# Reading a minibinder interface on an SCP domain

The surface this binder covers combines an exposed strand edge, a hydrophobic patch, a pair of histidines and an acidic stretch of helix. It belongs to an SCP domain-containing protein from Cyanobacteriota, and the 64-residue minibinder lays its first strand along that edge. All structures and outcomes here are computed, with a model's score standing in for any measurement of binding.

Target sequence: MDLAKLRSDAVSAHNTHRAKHKSPNVTIDNTLNESAQAWAQTIAAKGDLEHSTNRNNVGENIYWGGDSASLGSTAVDEWYSEIKDYDYNNPVFSGATGHFTQVVWKGSTKVGCGAAPGPATIDGTKYDGVYVVCQYSPAGNVKGQFADNVLKP

Starting binder: QKIKKLLKKPKNIKLELFDFFDYDEDDDILVPIEDWLKIKFEDEDGNLIGEIIKLKKEKKKKKQ

Predicted starting complex, target first:
């Protein structure tokens, strides 16, 4: 796995999407890269999606899917694709759009990502894949703050 | 939330998880509220053929 490429592609994909929403570019944070990598390895060994703990004002998006050379941009683009369900006239949290809102969250300034291959079990069947974890500082998806942080393109 | 019965055999499965927070003004911290899991089923061409969105974990709020 080429983590340098994954991290570069992920940041580039974030900033492409953020520009459409008038959100400032995020920058790579190596502490977040290391934290995200450690967590990706942890959940890959467990074989289950789970949020990391002991995060102070740090948000987290997690993706699991098939491997590819473009995994860094693929994960971010899948998260962003929730834009089709976001209602700017009712700018609140939704279970359908929380990955998208974190990707474009205006108040998040730093991002770090990691990835590790591992299985996931879905309805009792085990599948091979790759976990991708991105972490954000300051955290997005804060109740009551969506209107100010998720602008219409 | 949508729950759709699969009509085709999926070729790709994707799982996604994200955070949701509330601000605790007494302690000046963000408190996690809920973990949401999205499961996507896709065909060979990448078309979405099924999707499940469910509450994975409801977290307790910190006492003031």
């Amino acid at each position: 796995m080429d983590l340098a490429k994954l991290r570069s592609d992920a940041v580039s994909a974030h900033n492409t999407h953020r520009a459409k929403h008038k959100s400032p570019n995020v920058t790579i944070d190596n502490t977040l890269n290391e934290s995200a990598q450690a967590w990706a390895q942890t959940i890959a060994a467990k074989g289950d999606l789970e949020h990391s703990t002991n995060r102070n004002n740090v948000g987290e998006n997690i993706y699991w899917g098939g491997d590819s050379a473009s995994l860094g941009s693929t994960a971010v683009d899948e998260w962003y694709s929730e834009i089709k369900d976001y209602d700017y006239n009712n700018p609140v949290f939704s279970g359908a759009t929380g990955h998208f809102t974190q990707v474009v969250w205006k108040g998040s300034t730093k991002v770090g990502c990691g990835a590790a291959p591992g299985p996931a079990t879905i309805d009792g069947t085990k599948y091979d894949g790759v976990y991708v974890v991105c972490q954000y500082s300051p955290a997005g998806n804060v109740k009551g703050q969506f209107a100010d942080n998720v602008l219409k393109p | 939330q949508k729950i759709k019965k699969l009509l085709k055999k999926p070729k790709n499965i994707k799982l996604e998880l994200f955070d949701f927070f509330d601000y605790d003004e007494d302690d000046d911290i963000l408190v996690p509220i809920e973990d949401w899991l999205k499961i996507k089923f896709e065909d060979e061409d990448g078309n979405l053929i099924g999707e499940i969105i469910k509450l994975k974990k409801e977290k307790k709020k910190k006492k003031q």

Each step alters the parent, meaning the best design so far, and its changes carry forward only if the variant is superior.

## 1. I13E/F18H

Binder I13 rests against target W64, I122 and Y127, while F18, on the same strand, meets target F93, G95, G98 and H99. The variant is far inferior by the score, and no reliable pose emerges. Putting polar groups in place of two hydrophobic ones probably spoils the packing, though either change could be responsible.

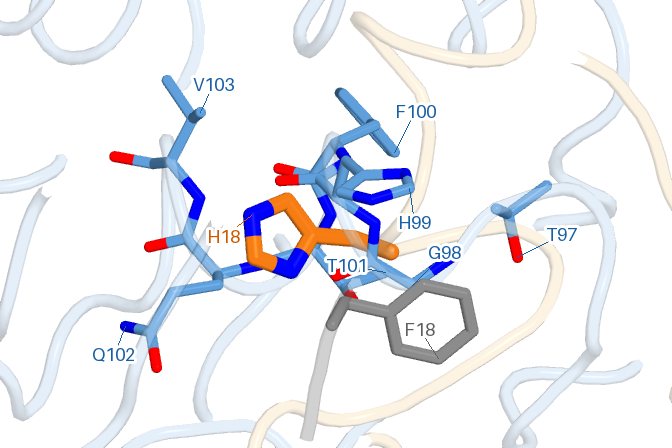
F18H, overlaid on the earlier pose near target G98, H99 and Q102, with the old side chain gray, the new one orange and target residues blue. The close-ups each come from a single predicted structure, whose polar contacts are dashed; only those that persist from model to model count as bonds in the text.

## 2. K14I/E34P

Binder K14 touches target Y63 and forms a salt bridge with E78; binder E34, in the fourth strand, only grazes target F93. This pair proves inferior and cannot be placed with confidence. The missing charge may matter, or proline, which lacks a backbone NH, may disturb the binder's sheet.

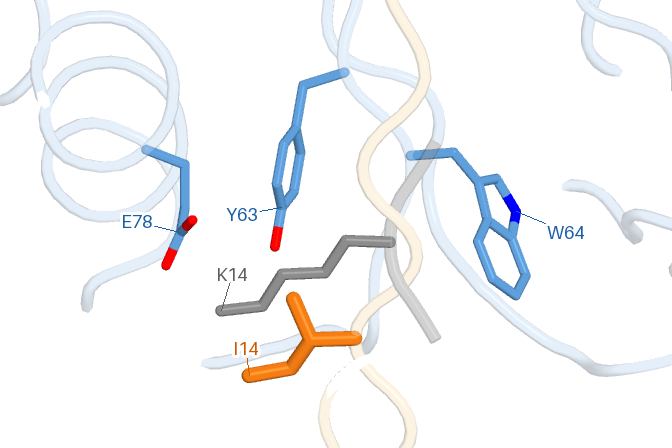
K14I beside target Y63, W64 and E78.

## 3. E16N/D35I

Binder E16 lies against target W79 and H99, close to the like charges of E78 and E82. Binder D35 touches target H51. The score is essentially unchanged. N16 adds target Y63 and a hydrogen bond to W79, and I35 still meets H51. Any relief from repulsion may be offset by losses elsewhere, including binder K56's salt bridge to target D48.

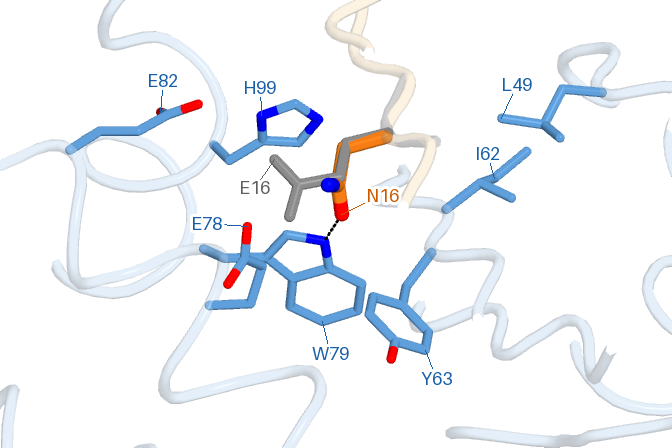
E16N among target Y63, E78, W79, E82 and H99.

## 4. E16R/D35P

The same binder residues change: E16 beside the target's acidic helix, and D35 against target H51. By the score, the result is inferior, and its pose is uncertain. Arginine ought to suit acidic neighbours, so suspicion falls on another proline in the fourth strand, although arginine's bulk could also be at fault.

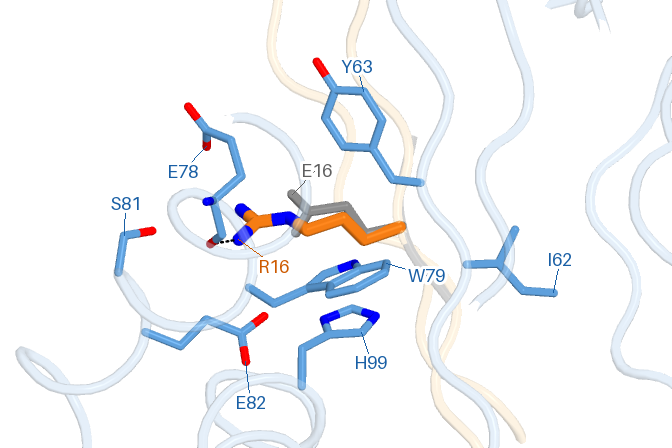
E16R near target E78, W79, E82 and H99.

## 5. K14I

Binder K14, the partner of target Y63 and E78, now changes alone. The variant comes out about level with the parent. I14 touches both residues without forming a salt bridge. That bridge therefore looks dispensable, which points to E34P, alone or in combination, as the problem in step 2.

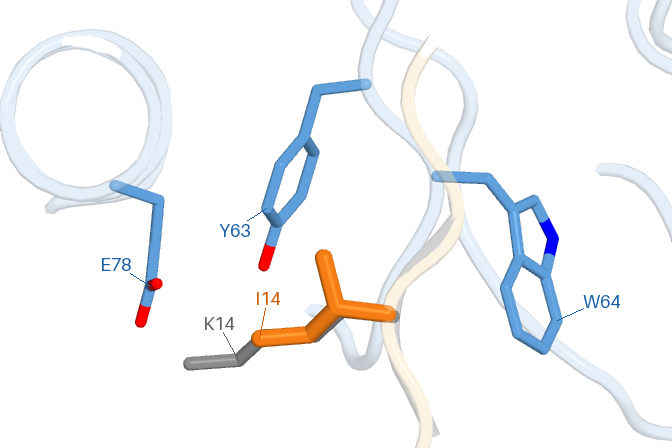
K14I with target Y63, W64 and E78.

## 6. I13F/E16M

Binder I13 occupies the target patch of W64, I122 and Y127, and binder E16 meets target W79 and H99. The variant is superior by the score and becomes the parent. F13 keeps I122 and Y127 but leaves W64, while M16 contacts target Y63, E78, W79 and H99. Methionine plausibly helps by replacing a repelled charge with a flexible, nonpolar chain among aromatic rings, but this step cannot divide the credit.

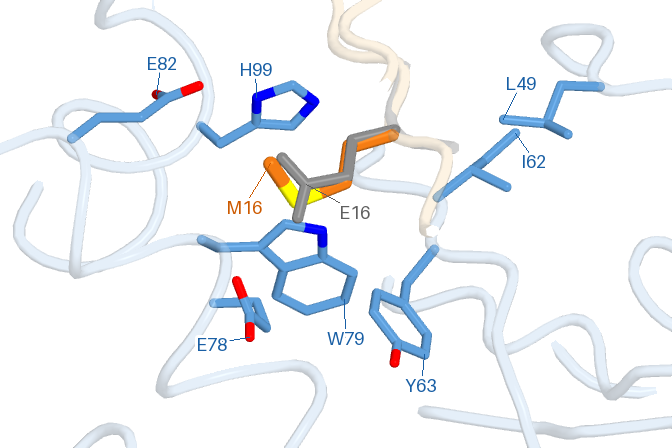
E16M among target Y63, E78, W79 and H99.

## 7. L30D

In the binder's third strand, L30 leans on target N57 and V142. Aspartate here is inferior. D30 shifts to target R55 and N56, hydrogen bonding to the N56 backbone, and binder D19 loses its backbone pairing with target E60. New salt bridges appear elsewhere, but apparently do not repay the lost pairing and nonpolar contact.

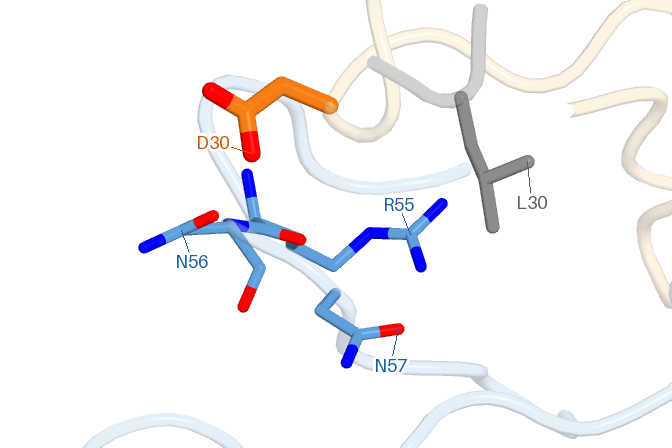
L30D near target R55, N56 and N57, with the old binder overlaid on the new pose.

## 8. F13I/D19S

Binder F13 touches target I122 and Y127. D19, in a binder loop, contacts target H51, pairs with the E60 backbone and forms a salt bridge with R55. The score hardly moves. I13 regains target W64, and S19 gives up E60 but hydrogen bonds to H51 and R55. A small hydroxyl side chain may be an adequate substitute at this polar site.

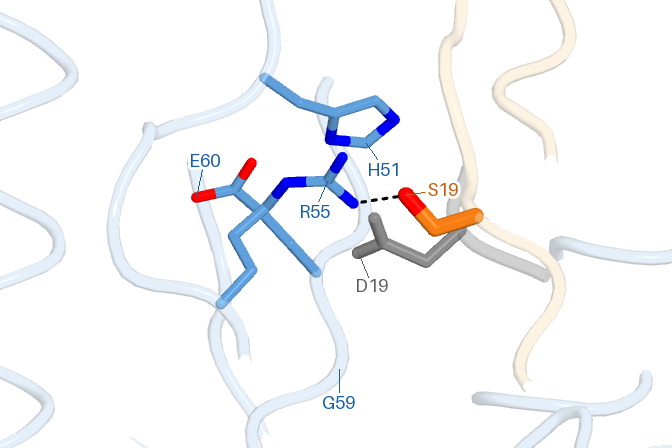
D19S beside target H51, R55, G59 and E60.

## 9. L15Q

Binder L15 nestles among target L49, W64 and I122, and its backbone pairs with that of W64. This single change is far inferior by the score, leaving no dependable pose. Glutamine's amide would likely shed water without finding polar partners among these side chains, so L15 appears to be a hydrophobic anchor.

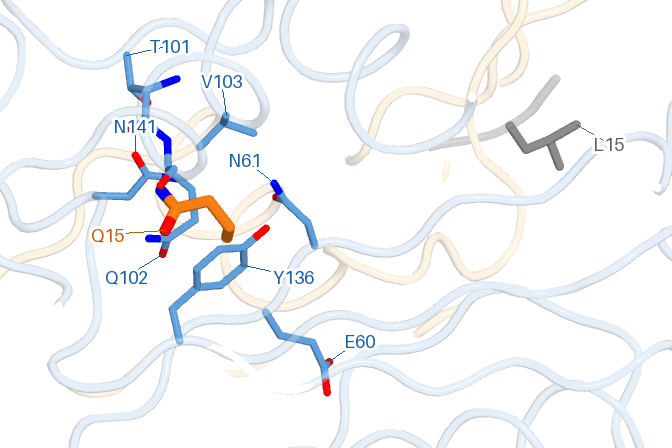
L15Q overlaid on the earlier pose, with target E60, N61, Q102 and N141 among the residues drawn.

## 10. W36T

From the binder's fourth strand, W36 covers target F93 and G95. The score rates the variant inferior. T36 reaches only G95, and although binder E34 now meets F93, binder D19 loses its backbone pairing with target E60. Threonine is probably too small to replace a broad ring lying over this loop.

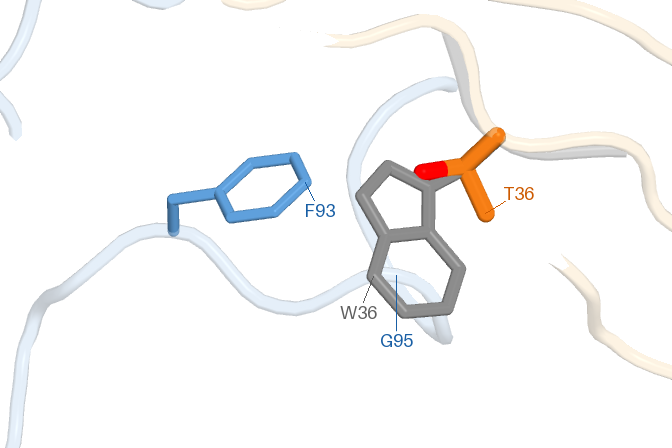
W36T next to target F93 and G95.

## 11. L17T/F21W

Binder L17 contacts target L49, E50, H51 and I62; F21, in the binder's second strand, fits against target G59, A139 and V142. Together the changes are inferior to the parent. T17 hydrogen bonds to H51 but loses E50, and W21 trades G59 and A139 for target R55. One residue may now be too small and the other too large, though their effects are not separated.

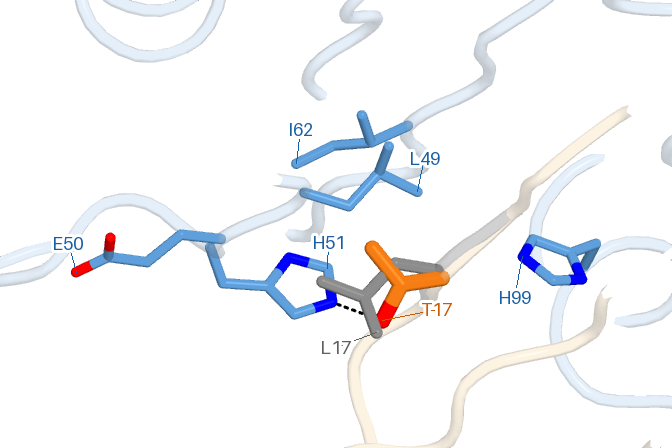
L17T among target L49, E50, H51, I62 and H99.

## 12. L15V/D19H

Binder L15 reaches target L49, W64 and I122, while binder D19 engages target H51, R55 and E60. An inferior design results. The shorter V15 no longer reaches I122. H19 hydrogen bonds to H51 but lacks the R55 salt bridge and E60 backbone pairing. Serine lost those too in step 8 without evident cost, so valine's short reach or histidine's bulk seems the likelier cause.

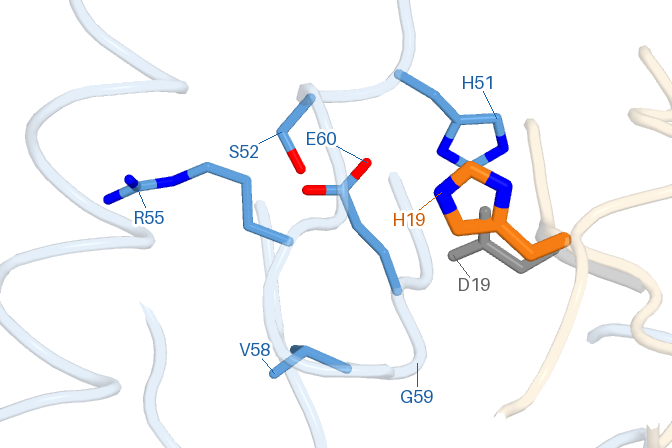
D19H near target H51, R55, V58 and E60.

## 13. F18T

Binder F18 lies against target F93, G95, G98 and H99, with backbone hydrogen bonds to H51 and H99. By the score this variant is far superior, and it becomes the parent. T18 keeps those bonds and most of the packing, and adds hydrogen bonds to target N61, N141 and the G98 backbone. The site apparently holds polar groups that a hydroxyl can satisfy and a phenyl ring cannot. Histidine, tried alongside I13E in step 1, is also polar but differs greatly in size and shape.

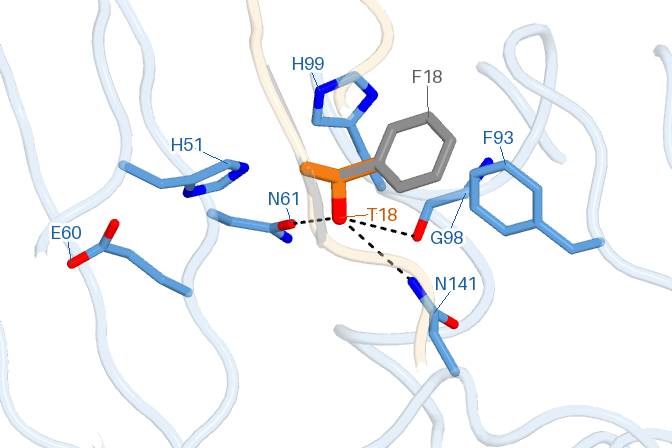
F18T surrounded by target H51, N61, F93, G98, H99 and N141.

## 14. M16Q/E51N

Binder M16 touches target Y63, E78, W79 and H99, and binder E51, in the fifth strand, sits near the like charge of target D85. The pair is inferior by the score. Q16 retains only W79 and H99, while N51 makes no lasting target contact. Reduced packing at position 16 probably outweighs any benefit from easing the repulsion.

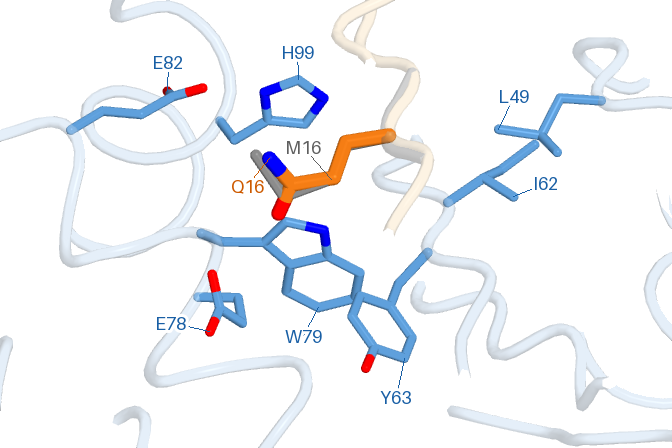
M16Q among target Y63, E78, W79 and H99.

## 15. F13I

Binder F13, against target I122 and Y127, returns to its starting identity with no accompanying change. The two designs score about equally, so F13 stays. I13 again adds target W64, and either hydrophobic residue seems to serve. This suggests that E16M supplied most of the gain in step 6.

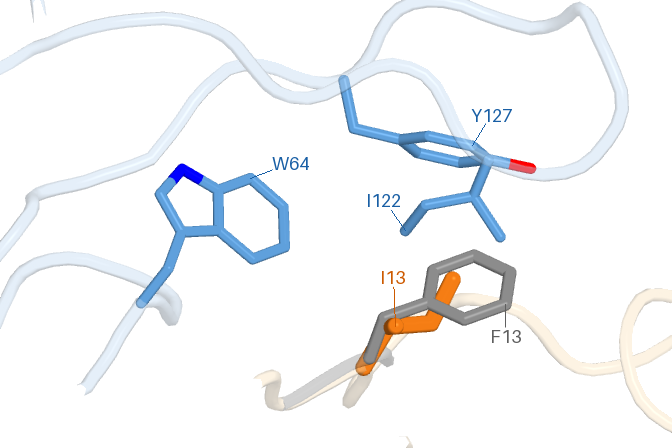
F13I against target W64, I122 and Y127.

## 16. K59Y

K59 lies in a loop near the binder's C-terminus and has no persistent contact with the target. Tyrosine makes no appreciable difference to the score. Y59 merely brushes target T121, I122 and D123, presumably too lightly to matter.

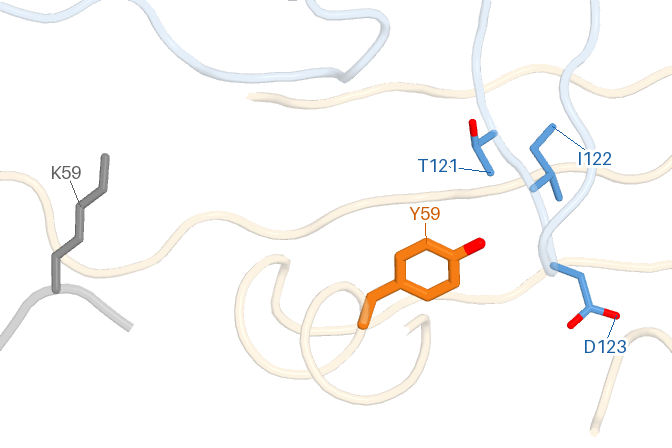
K59Y near target T121, I122 and D123, with the old binder overlaid on the new pose.

## 17. D19T

Binder D19 hydrogen bonds to target H51 and the E60 backbone and forms a salt bridge with R55. The parent is superior to this variant by the score. T19 hydrogen bonds to H51 and R55 but loses the salt bridge and E60. Serine made a similar trade in step 8, so contacts alone do not explain the drop. Threonine's branching or the different parent may be responsible.

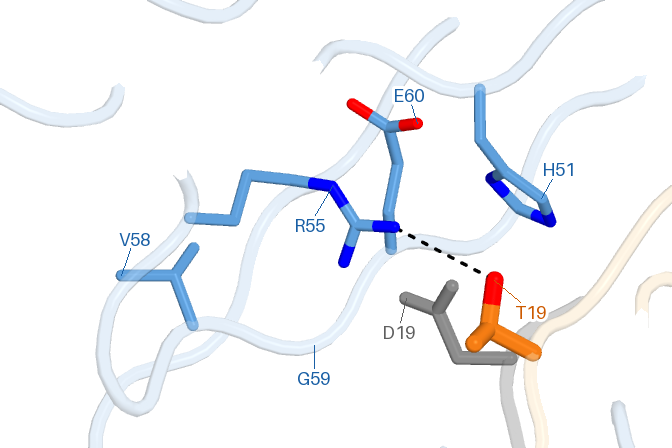
D19T beside target H51, R55, G59 and E60.

## 18. F13D/L17E

Binder F13 covers target I122 and Y127, and binder L17 sits among target L49, E50, H51 and I62. The score places this variant far below the parent. D13 only skims target W64, G65 and I122. E17 keeps its backbone pairing with I62 but no longer packs against it, and binder K56 loses its salt bridge to target D48. Both carboxylates probably suit these largely nonpolar sites poorly, though their shares of the loss are unknown.

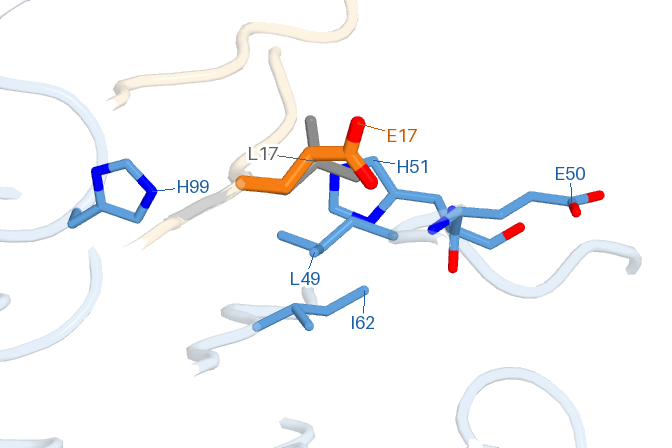
L17E among target L49, E50, H51, I62 and H99.

## What this target wants from a binder

The best design comes from step 13 and carries I13F/E16M/F18T. It is far superior to the start by the score, and its interface is predicted with confidence.

Final binder: QKIKKLLKKPKNFKLMLTDFFDYDEDDDILVPIEDWLKIKFEDEDGNLIGEIIKLKKEKKKKKQ

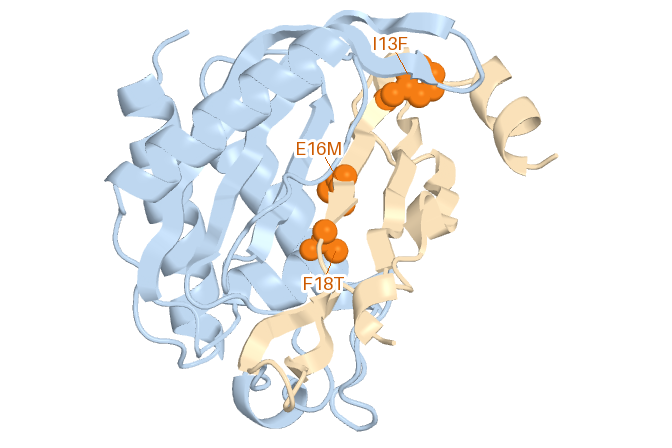
The final complex, with the target pale blue, the binder pale orange and the side chains of I13F/E16M/F18T as orange spheres.

The predictions favor an interface carried by binder positions 13 to 21, whose backbone pairs with target W64, I62, N141 and K143. On one face of the first strand they favor hydrophobic side chains: isoleucine or phenylalanine at 13 and leucine at 15 and 17, covering the target patch around L49, W64 and I122. On the other face, they favor methionine at 16, against target Y63 and W79, and above all threonine at 18, whose hydroxyl reaches target N61, G98 and N141.

Beyond that strand, aspartate at binder position 19 suits target H51 and R55, with serine a possible substitute. Phenylalanine at 21, leucine at 30 and tryptophan at 36 supply the surrounding packing. Positions 14 and 59 each tolerate the replacement tried.

The predictions disfavor glutamine at 15, threonine at 19 or 36, and aspartate at 30. With less certainty, because the changes come in pairs, they also argue against acids at 13 and 17, glutamate or glutamine at 16, and proline in the fourth strand.